# Editing a minibinder against a CheY-like chemotaxis protein/DNA-binding XRE family transcriptional regulator

Target sequence: MLSAAELVARIRVATGDTQEGLARRLGVSYPTINSWERGRSEPHQSRRRELAEFAASLGITEELKVLVIDDDPVTAELVRAAATDVDASVVVDSALDGWEGLIKCGSMHPQVIFLDVMMPGIDGLEVARRLPQVDGLGDVQIIFVTASQSLDVLARTAEAGNAVILKPLELDALATVMSRALRGEQVA

Starting binder sequence: SKKELKKAEKKYNKIYKSYHKLAAEYEEKAKNGDEDENLKKQVEHLKEKLFKLIEKMLKLRKEIKAAQ

In silico complex, binder last:
Amino acid sequence: MLSAAELVARIRVATGDTQEGLARRLGVSYPTINSWERGRSEPHQSRRRELAEFAASLGITEELKVLVIDDDPVTAELVRAAATDVDASVVVDSALDGWEGLIKCGSMHPQVIFLDVMMPGIDGLEVARRLPQVDGLGDVQIIFVTASQSLDVLARTAEAGNAVILKPLELDALATVMSRALRGEQVA
Amino acid sequence: SKKELKKAEKKYNKIYKSYHKLAAEYEEKAKNGDEDENLKKQVEHLKEKLFKLIEKMLKLRKEIKAAQ
Repeated sequence: MLSAAELVARIRVATGDTQEGLARRLGVSYPTINSWERGRSEPHQSRRRELAEFAASLGITEELKVLVIDDDPVTAELVRAAATDVDASVVVDSALDGWEGLIKCGSMHPQVIFLDVMMPGIDGLEVARRLPQVDGLGDVQIIFVTASQSLDVLARTAEAGNAVILKPLELDALATVMSRALRGEQVA
Repeated sequence: SKKELKKAEKKYNKIYKSYHKLAAEYEEKAKNGDEDENLKKQVEHLKEKLFKLIEKMLKLRKEIKAAQ
């Protein structure tokens, strides 16, 4: 389940509201919204339910969804382990090629994608270029992963403006990046 | 312990590099019609080692968190 801070942040992105504007919409005080969003307090159970229901009406899911697009099954296994460390409710799915990955983006609507740059067939940069054409992805964060230390590969992925992580991936680093991205923080 | 976790991480990184290299070599041979069964078995063996190390690292990480 998302924290109240995460729900409030996502709601404000979706509606364009300021904290004061959202407070007015929800019938709570501004200091209350501020305290929730900063993680200093949590709403009581009934108010939490109302917040979650409002978020759901905006299409905000409480399921934390991560997709791994990588032809190496070891990558997916490490990402699943990191997800267990971040939050037990994180749903992880994987795709072994870029076309399968694009299909799953359309059905799963992940919040975070770990995307291998070097894959046979459609590569990760081409997948990223096609993602804006997938309905419902909105604020998805793409985190590139690569075993390549080639300056050309790294420069091309950096031009895309997304975070890039080198393989072999470390469990602690993955969990940290995943947690930040699922909260809506830009990790690049 | 933190020592055990760092040791497992170092072993994971070392095996991963070998796994990645051998997997690429197998794929290149297979593309050229040479399905080297010994190389395939080596790749699968290293993959299973990596899966076990991932499980071990996750367990150690959970134990470290529980002790704090």

All structures and outcomes here were computed rather than measured, with each edit's effect inferred from a model's assessment of the interface.

## The binder's two helices and their connecting loop

The first design changed Y to M at position 12 and N to L at position 13, and ranked far below the starting binder, which remained the incumbent. These helix 1 residues had rested against target V74 and P168, respectively. With both replaced, the model could not place the binder reliably, and neither edit could be blamed alone.

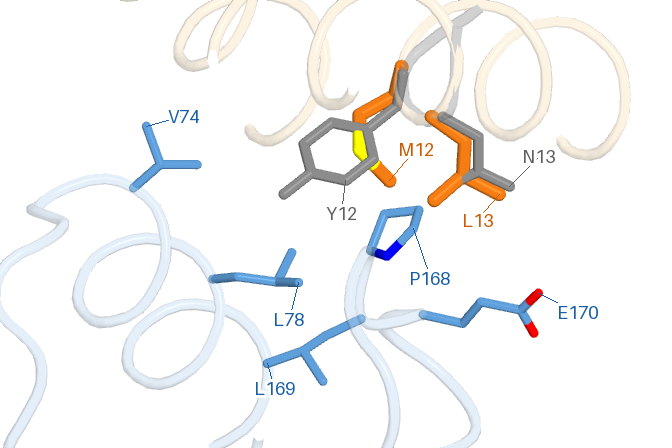
Y to M at position 12 and N to L at position 13, overlaid on the earlier pose near target V74 and P168, with old side chains gray, new ones orange and target residues blue. Here and below, any dashes link polar atoms that lie close in one sampled model; the text follows the consensus of the predictions, so the two can differ.

Changing K to H at position 47 and I to V at position 54 made the binder much less likely to bind, by the model. In helix 2, K47 had grazed target P73 and V74, while I54 had packed against target E77 and L78. No dependable pose emerged. The shorter valine may have underfilled its site, though the histidine could also have mattered.

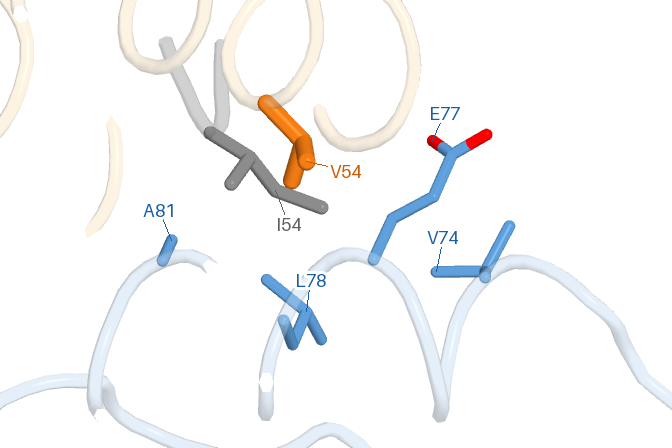
I to V at position 54, near target E77 and L78.

E to H at position 35 left the ranking essentially unchanged and was not kept. Neither side chain at this loop position made steady contact with the target.

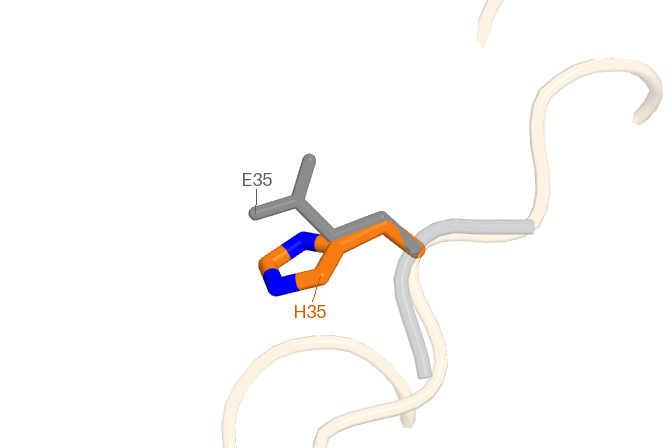
E to H at position 35, with no target residue close enough to draw.

K to S at position 62 was predicted to weaken binding greatly. The helix 2 lysine had only brushed target T84, and serine made no consistent contact. So small a contact did not explain so large an effect.

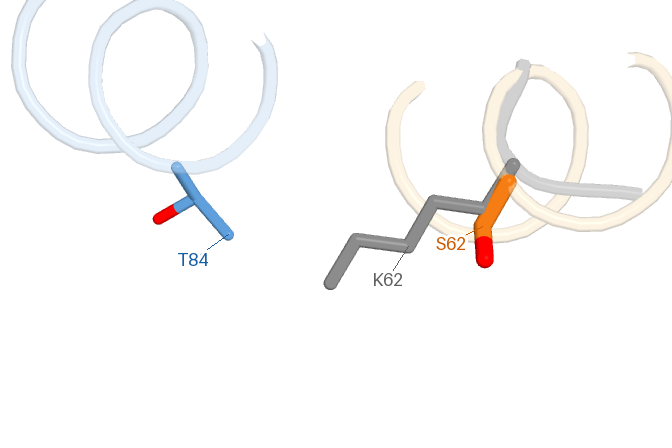
K to S at position 62, beside target T84.

## The middle of helix 2

I to D at position 54, with L to A at position 58, had a strongly negative predicted effect. I54 had lain against target E77 and L78, and L58 against target A81, T84 and D85. The binding mode became uncertain. Plausibly, aspartate put a negative charge beside target E77 while alanine gave up nonpolar surface.

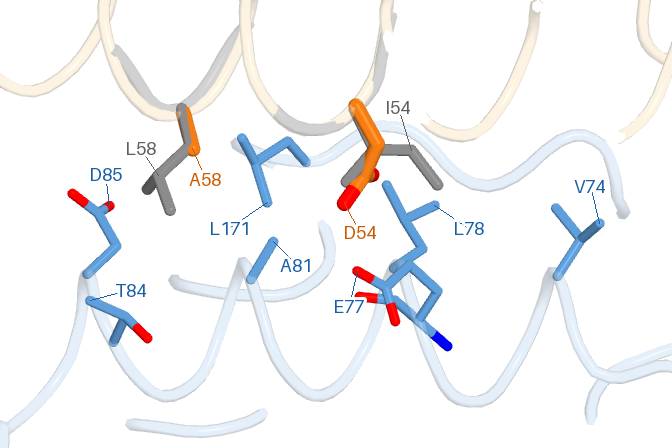
I to D at position 54 and L to A at position 58, overlaid on the earlier pose near target E77, L78, A81 and T84.

With L to G at position 50, the design ranked much lower. L50 had packed against target V74, and the variant had no reliable placement. Glycine removes the side chain and tends to destabilize helices, either of which could have contributed.

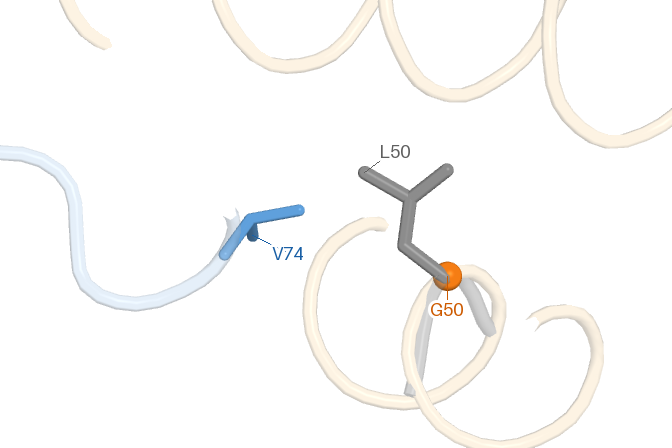
L to G at position 50, overlaid on the earlier pose beside target V74.

L to F at position 50 was expected to give a far weaker binder. Phenylalanine is also nonpolar, yet leucine's contact with target V74 gave way to an unresolved pose. Together with the glycine result, this suggested a site sensitive to size and shape.

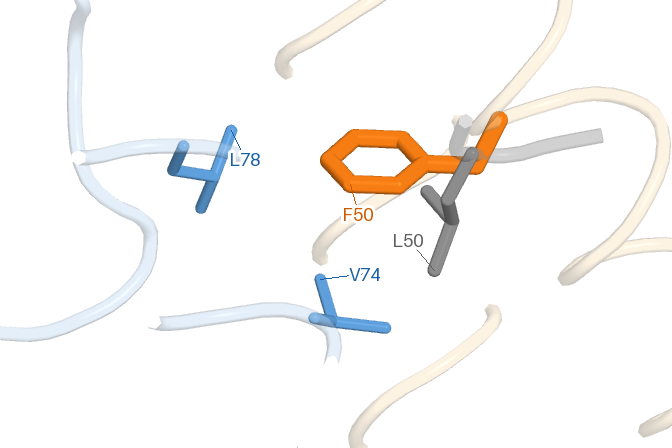
L to F at position 50, near target V74 and L78.

L to W at position 58 sent the ranking sharply down. Leucine had fitted against target A81, T84 and D85, but the model found no convincing arrangement with tryptophan. Its rigid double ring may have been too bulky to lie against the target helix.

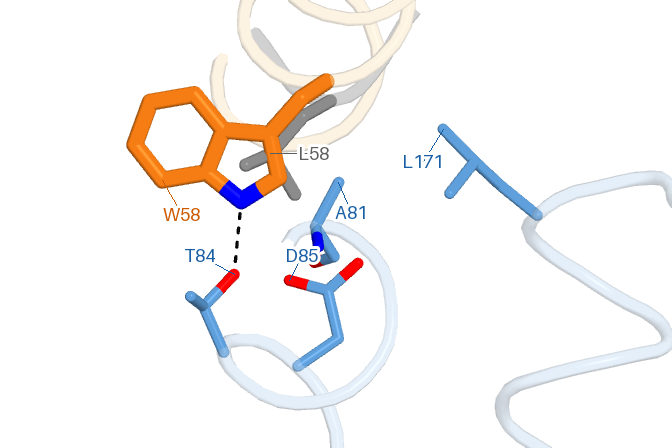
L to W at position 58, near target A81, T84 and D85.

Pairing I to V at position 54 with L to F at position 58 was predicted to weaken binding severely. The original residues had covered the target helix from E77 to D85, and the variant could not be docked with confidence. Shrinking one side chain while enlarging the other may have spoiled that fit.

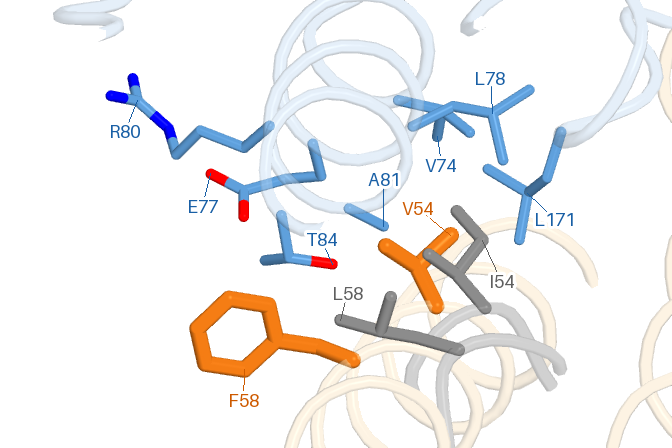
I to V at position 54 and L to F at position 58, near target L78, A81 and T84.

## The flanks of the nonpolar patch

For Y to L at position 12, the predicted effect was strongly negative. Y12 had contacted target V74, whereas L12 met target L78 and L171 in a shifted pose. Binder N13 gained packing against target E170 and a hydrogen bond to the target L171 backbone. However, binder N13, Y16 and L50 lost their respective contacts with target P168, K167 and V74, and binder E9 approached the like-charged target D85. Tyrosine may have helped hold the original alignment.

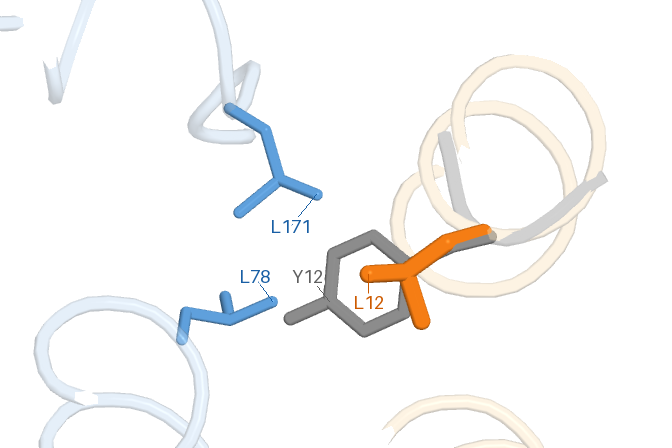
Y to L at position 12, near target L78 and L171, with the old binder overlaid on the new pose.

E to R at position 48, with K to Q at position 62, ranked higher, and this design became the incumbent. Position 48 had no steady target contact before or after. Q62 skimmed target T84 and D85, where lysine had reached only T84, and binder K47 now packed against target V74. These small differences did not clearly explain the gain or assign it to either edit.

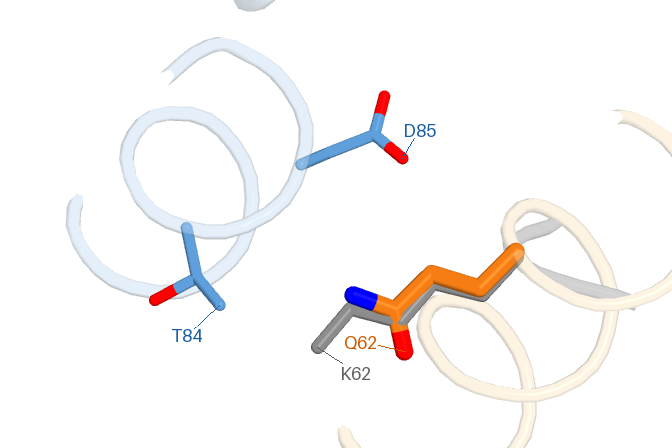
K to Q at position 62, beside target T84 and D85.

K to A at position 47, with Q back to K at position 62, left the binder far less likely to bind than the new incumbent, by the model. Alanine retained only a trace of lysine's packing against target V74. K62 grazed target T84 but not D85, while binder F51 gained contact with target P73. Losing the long carbon chain at position 47 may have mattered, but the reversion confounded that reading.

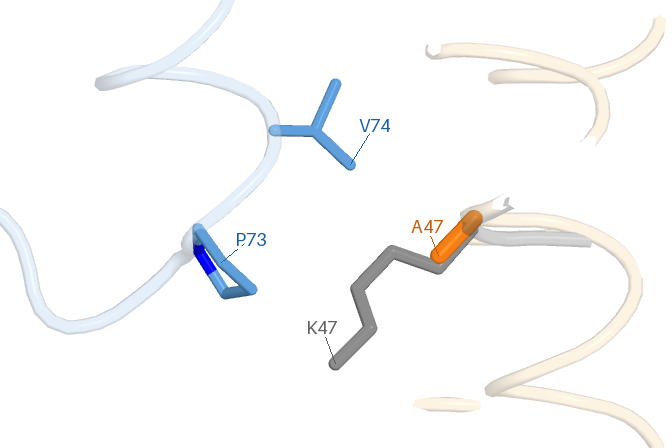
K to A at position 47, near target P73 and V74.

## The acidic patches and neighboring contacts

L to G at position 58 and R to Y at position 61 together ranked far lower. L58 had packed against target A81, T84 and D85. R61, further along helix 2, had lain against target L171 and formed salt bridges with target D85 and D172. No trustworthy pose remained, plausibly because both nonpolar packing and charge pairing were removed.

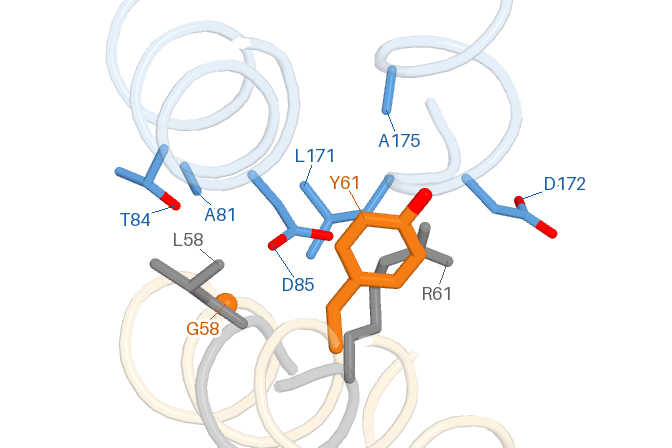
L to G at position 58 and R to Y at position 61, near target A81, D85 and D172.

The design with E to Q at position 27 and R to K at position 61 was expected to be a much weaker binder. In helix 1, Q27 replaced a like-charge approach to target D71 with a hydrogen bond. K61 kept both salt bridges and the target L171 contact, but no longer packed against target D85 and D172. Binder K47 also lost its packing on target V74, and binder E9 neared the acidic target D172. Arginine's broad, flat tip may supply more than charge, although this pair did not isolate it.

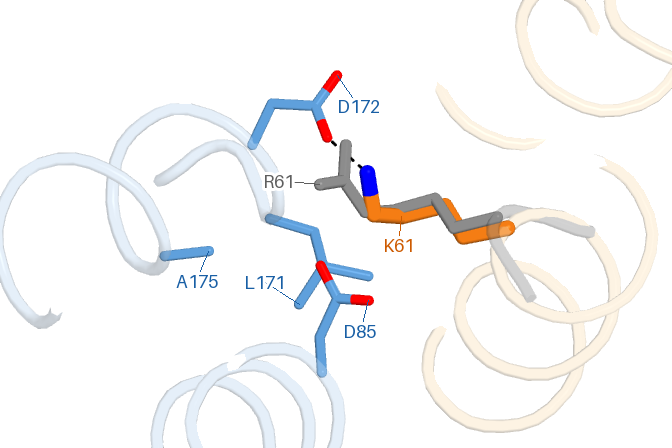
R to K at position 61, near target D85, L171 and D172.

Y to F at position 12 was predicted to weaken binding. In the incumbent, Y12 only lightly touched target V74, L78, P168 and L169, whereas F12 packed against V74 and L78. Binder F51 gained contact with target P73, but binder K47 lost its packing on target V74. The contacts gave no clear reason why removing the hydroxyl was unfavorable.

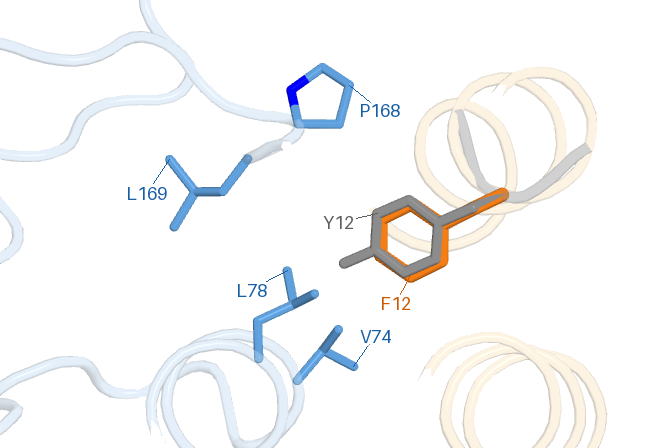
Y to F at position 12, near target V74, L78, P168 and L169.

L to F at position 50, combined with K to R at position 65, had a large negative predicted effect. L50 had contacted target V74, while K65, near the end of helix 2, had made a salt bridge to target D85 and a hydrogen bond to its backbone. The new pose was indeterminate. Phenylalanine alone had already done this, so little could be learned about the arginine.

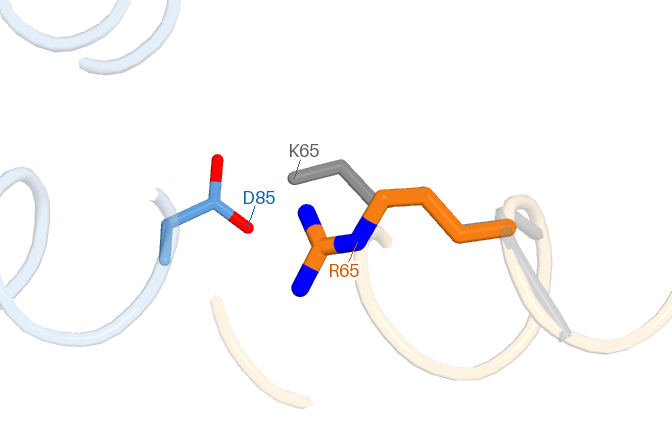
K to R at position 65, overlaid on the earlier pose beside target D85.

Y to N at position 19, with R to W at position 61, ranked far below the incumbent. Y19 in helix 1 had hydrogen-bonded to target D72 and packed against it and V74, while R61 had bridged target D85 and D172. The model settled on no clear pose. Asparagine probably lacked tyrosine's reach, and tryptophan offered the acids no positive charge.

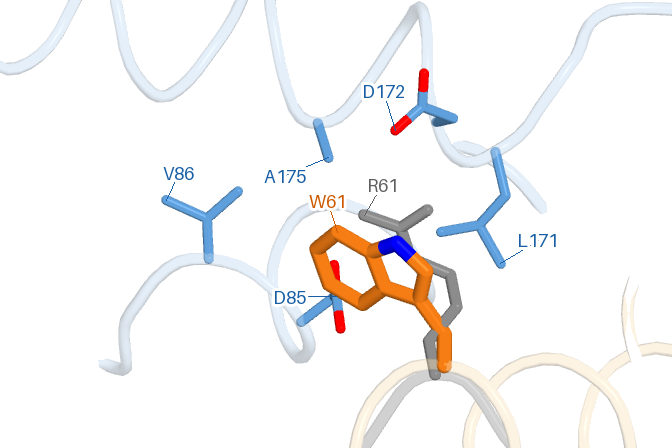
R to W at position 61, overlaid on the earlier pose near target D85, L171 and D172.

A to K at position 24 was predicted to strengthen binding and was carried forward. The helix 1 alanine had made no steady target contact, but lysine formed a salt bridge with target D71, and binder Y12 gained packing against target L78. The added positive charge likely suited an acid that also lay near binder E27.

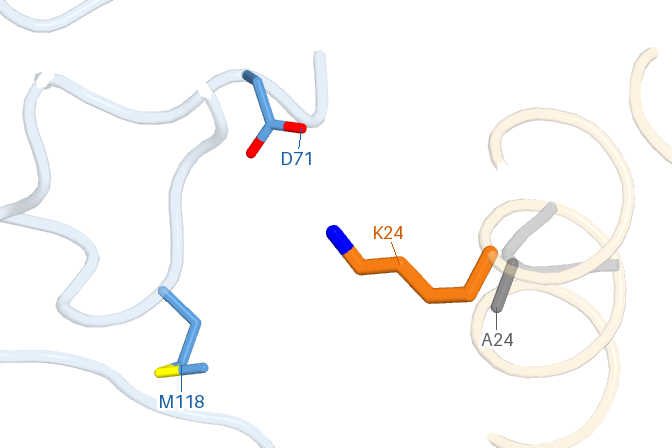
A to K at position 24, near target D71 and M118.

## What this target wants from a binder

The best design carried A to K at position 24, E to R at position 48 and K to Q at position 62. It ranked far above the start, with a confidently predicted interface.

Final binder sequence: SKKELKKAEKKYNKIYKSYHKLAKEYEEKAKNGDEDENLKKQVEHLKRKLFKLIEKMLKLRQEIKAAQ

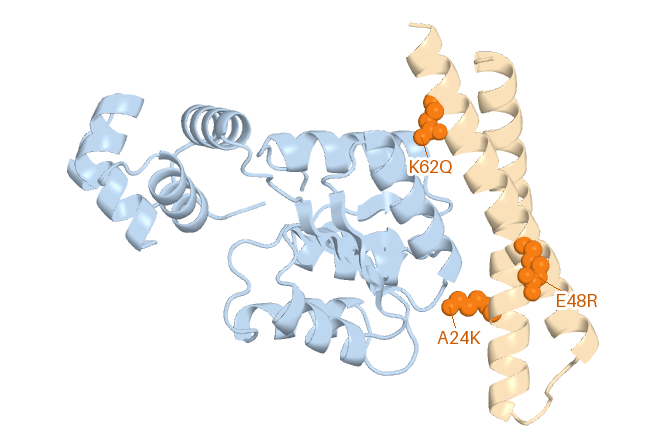
The final complex, with the target pale blue, the binder pale orange and side chains that differ from the start as orange spheres.

The predictions favor closely fitted nonpolar side chains along target V74, L78 and A81, supplied by binder L50, F51, I54 and L58. On helix 1, they favor tyrosine at position 12 over leucine or phenylalanine. Binder Y16 and Y19 combined packing against target V74 with hydrogen bonds to target D72, though neither was edited alone.

Around this center, the predictions favor positive charges that reach the target's acids: binder K24 for D71, R61 for D85 and D172, and K65 for D85. Binder R48 and Q62 were supported only as a pair.

The model argues against glycine at position 50, serine at 62 and aromatic replacements at 50 or 58. Paired edits also caution against shortening binder K47 or I54, or replacing R61. Several designs added contacts yet ranked lower, so new contacts are best judged by whether the existing fit survives.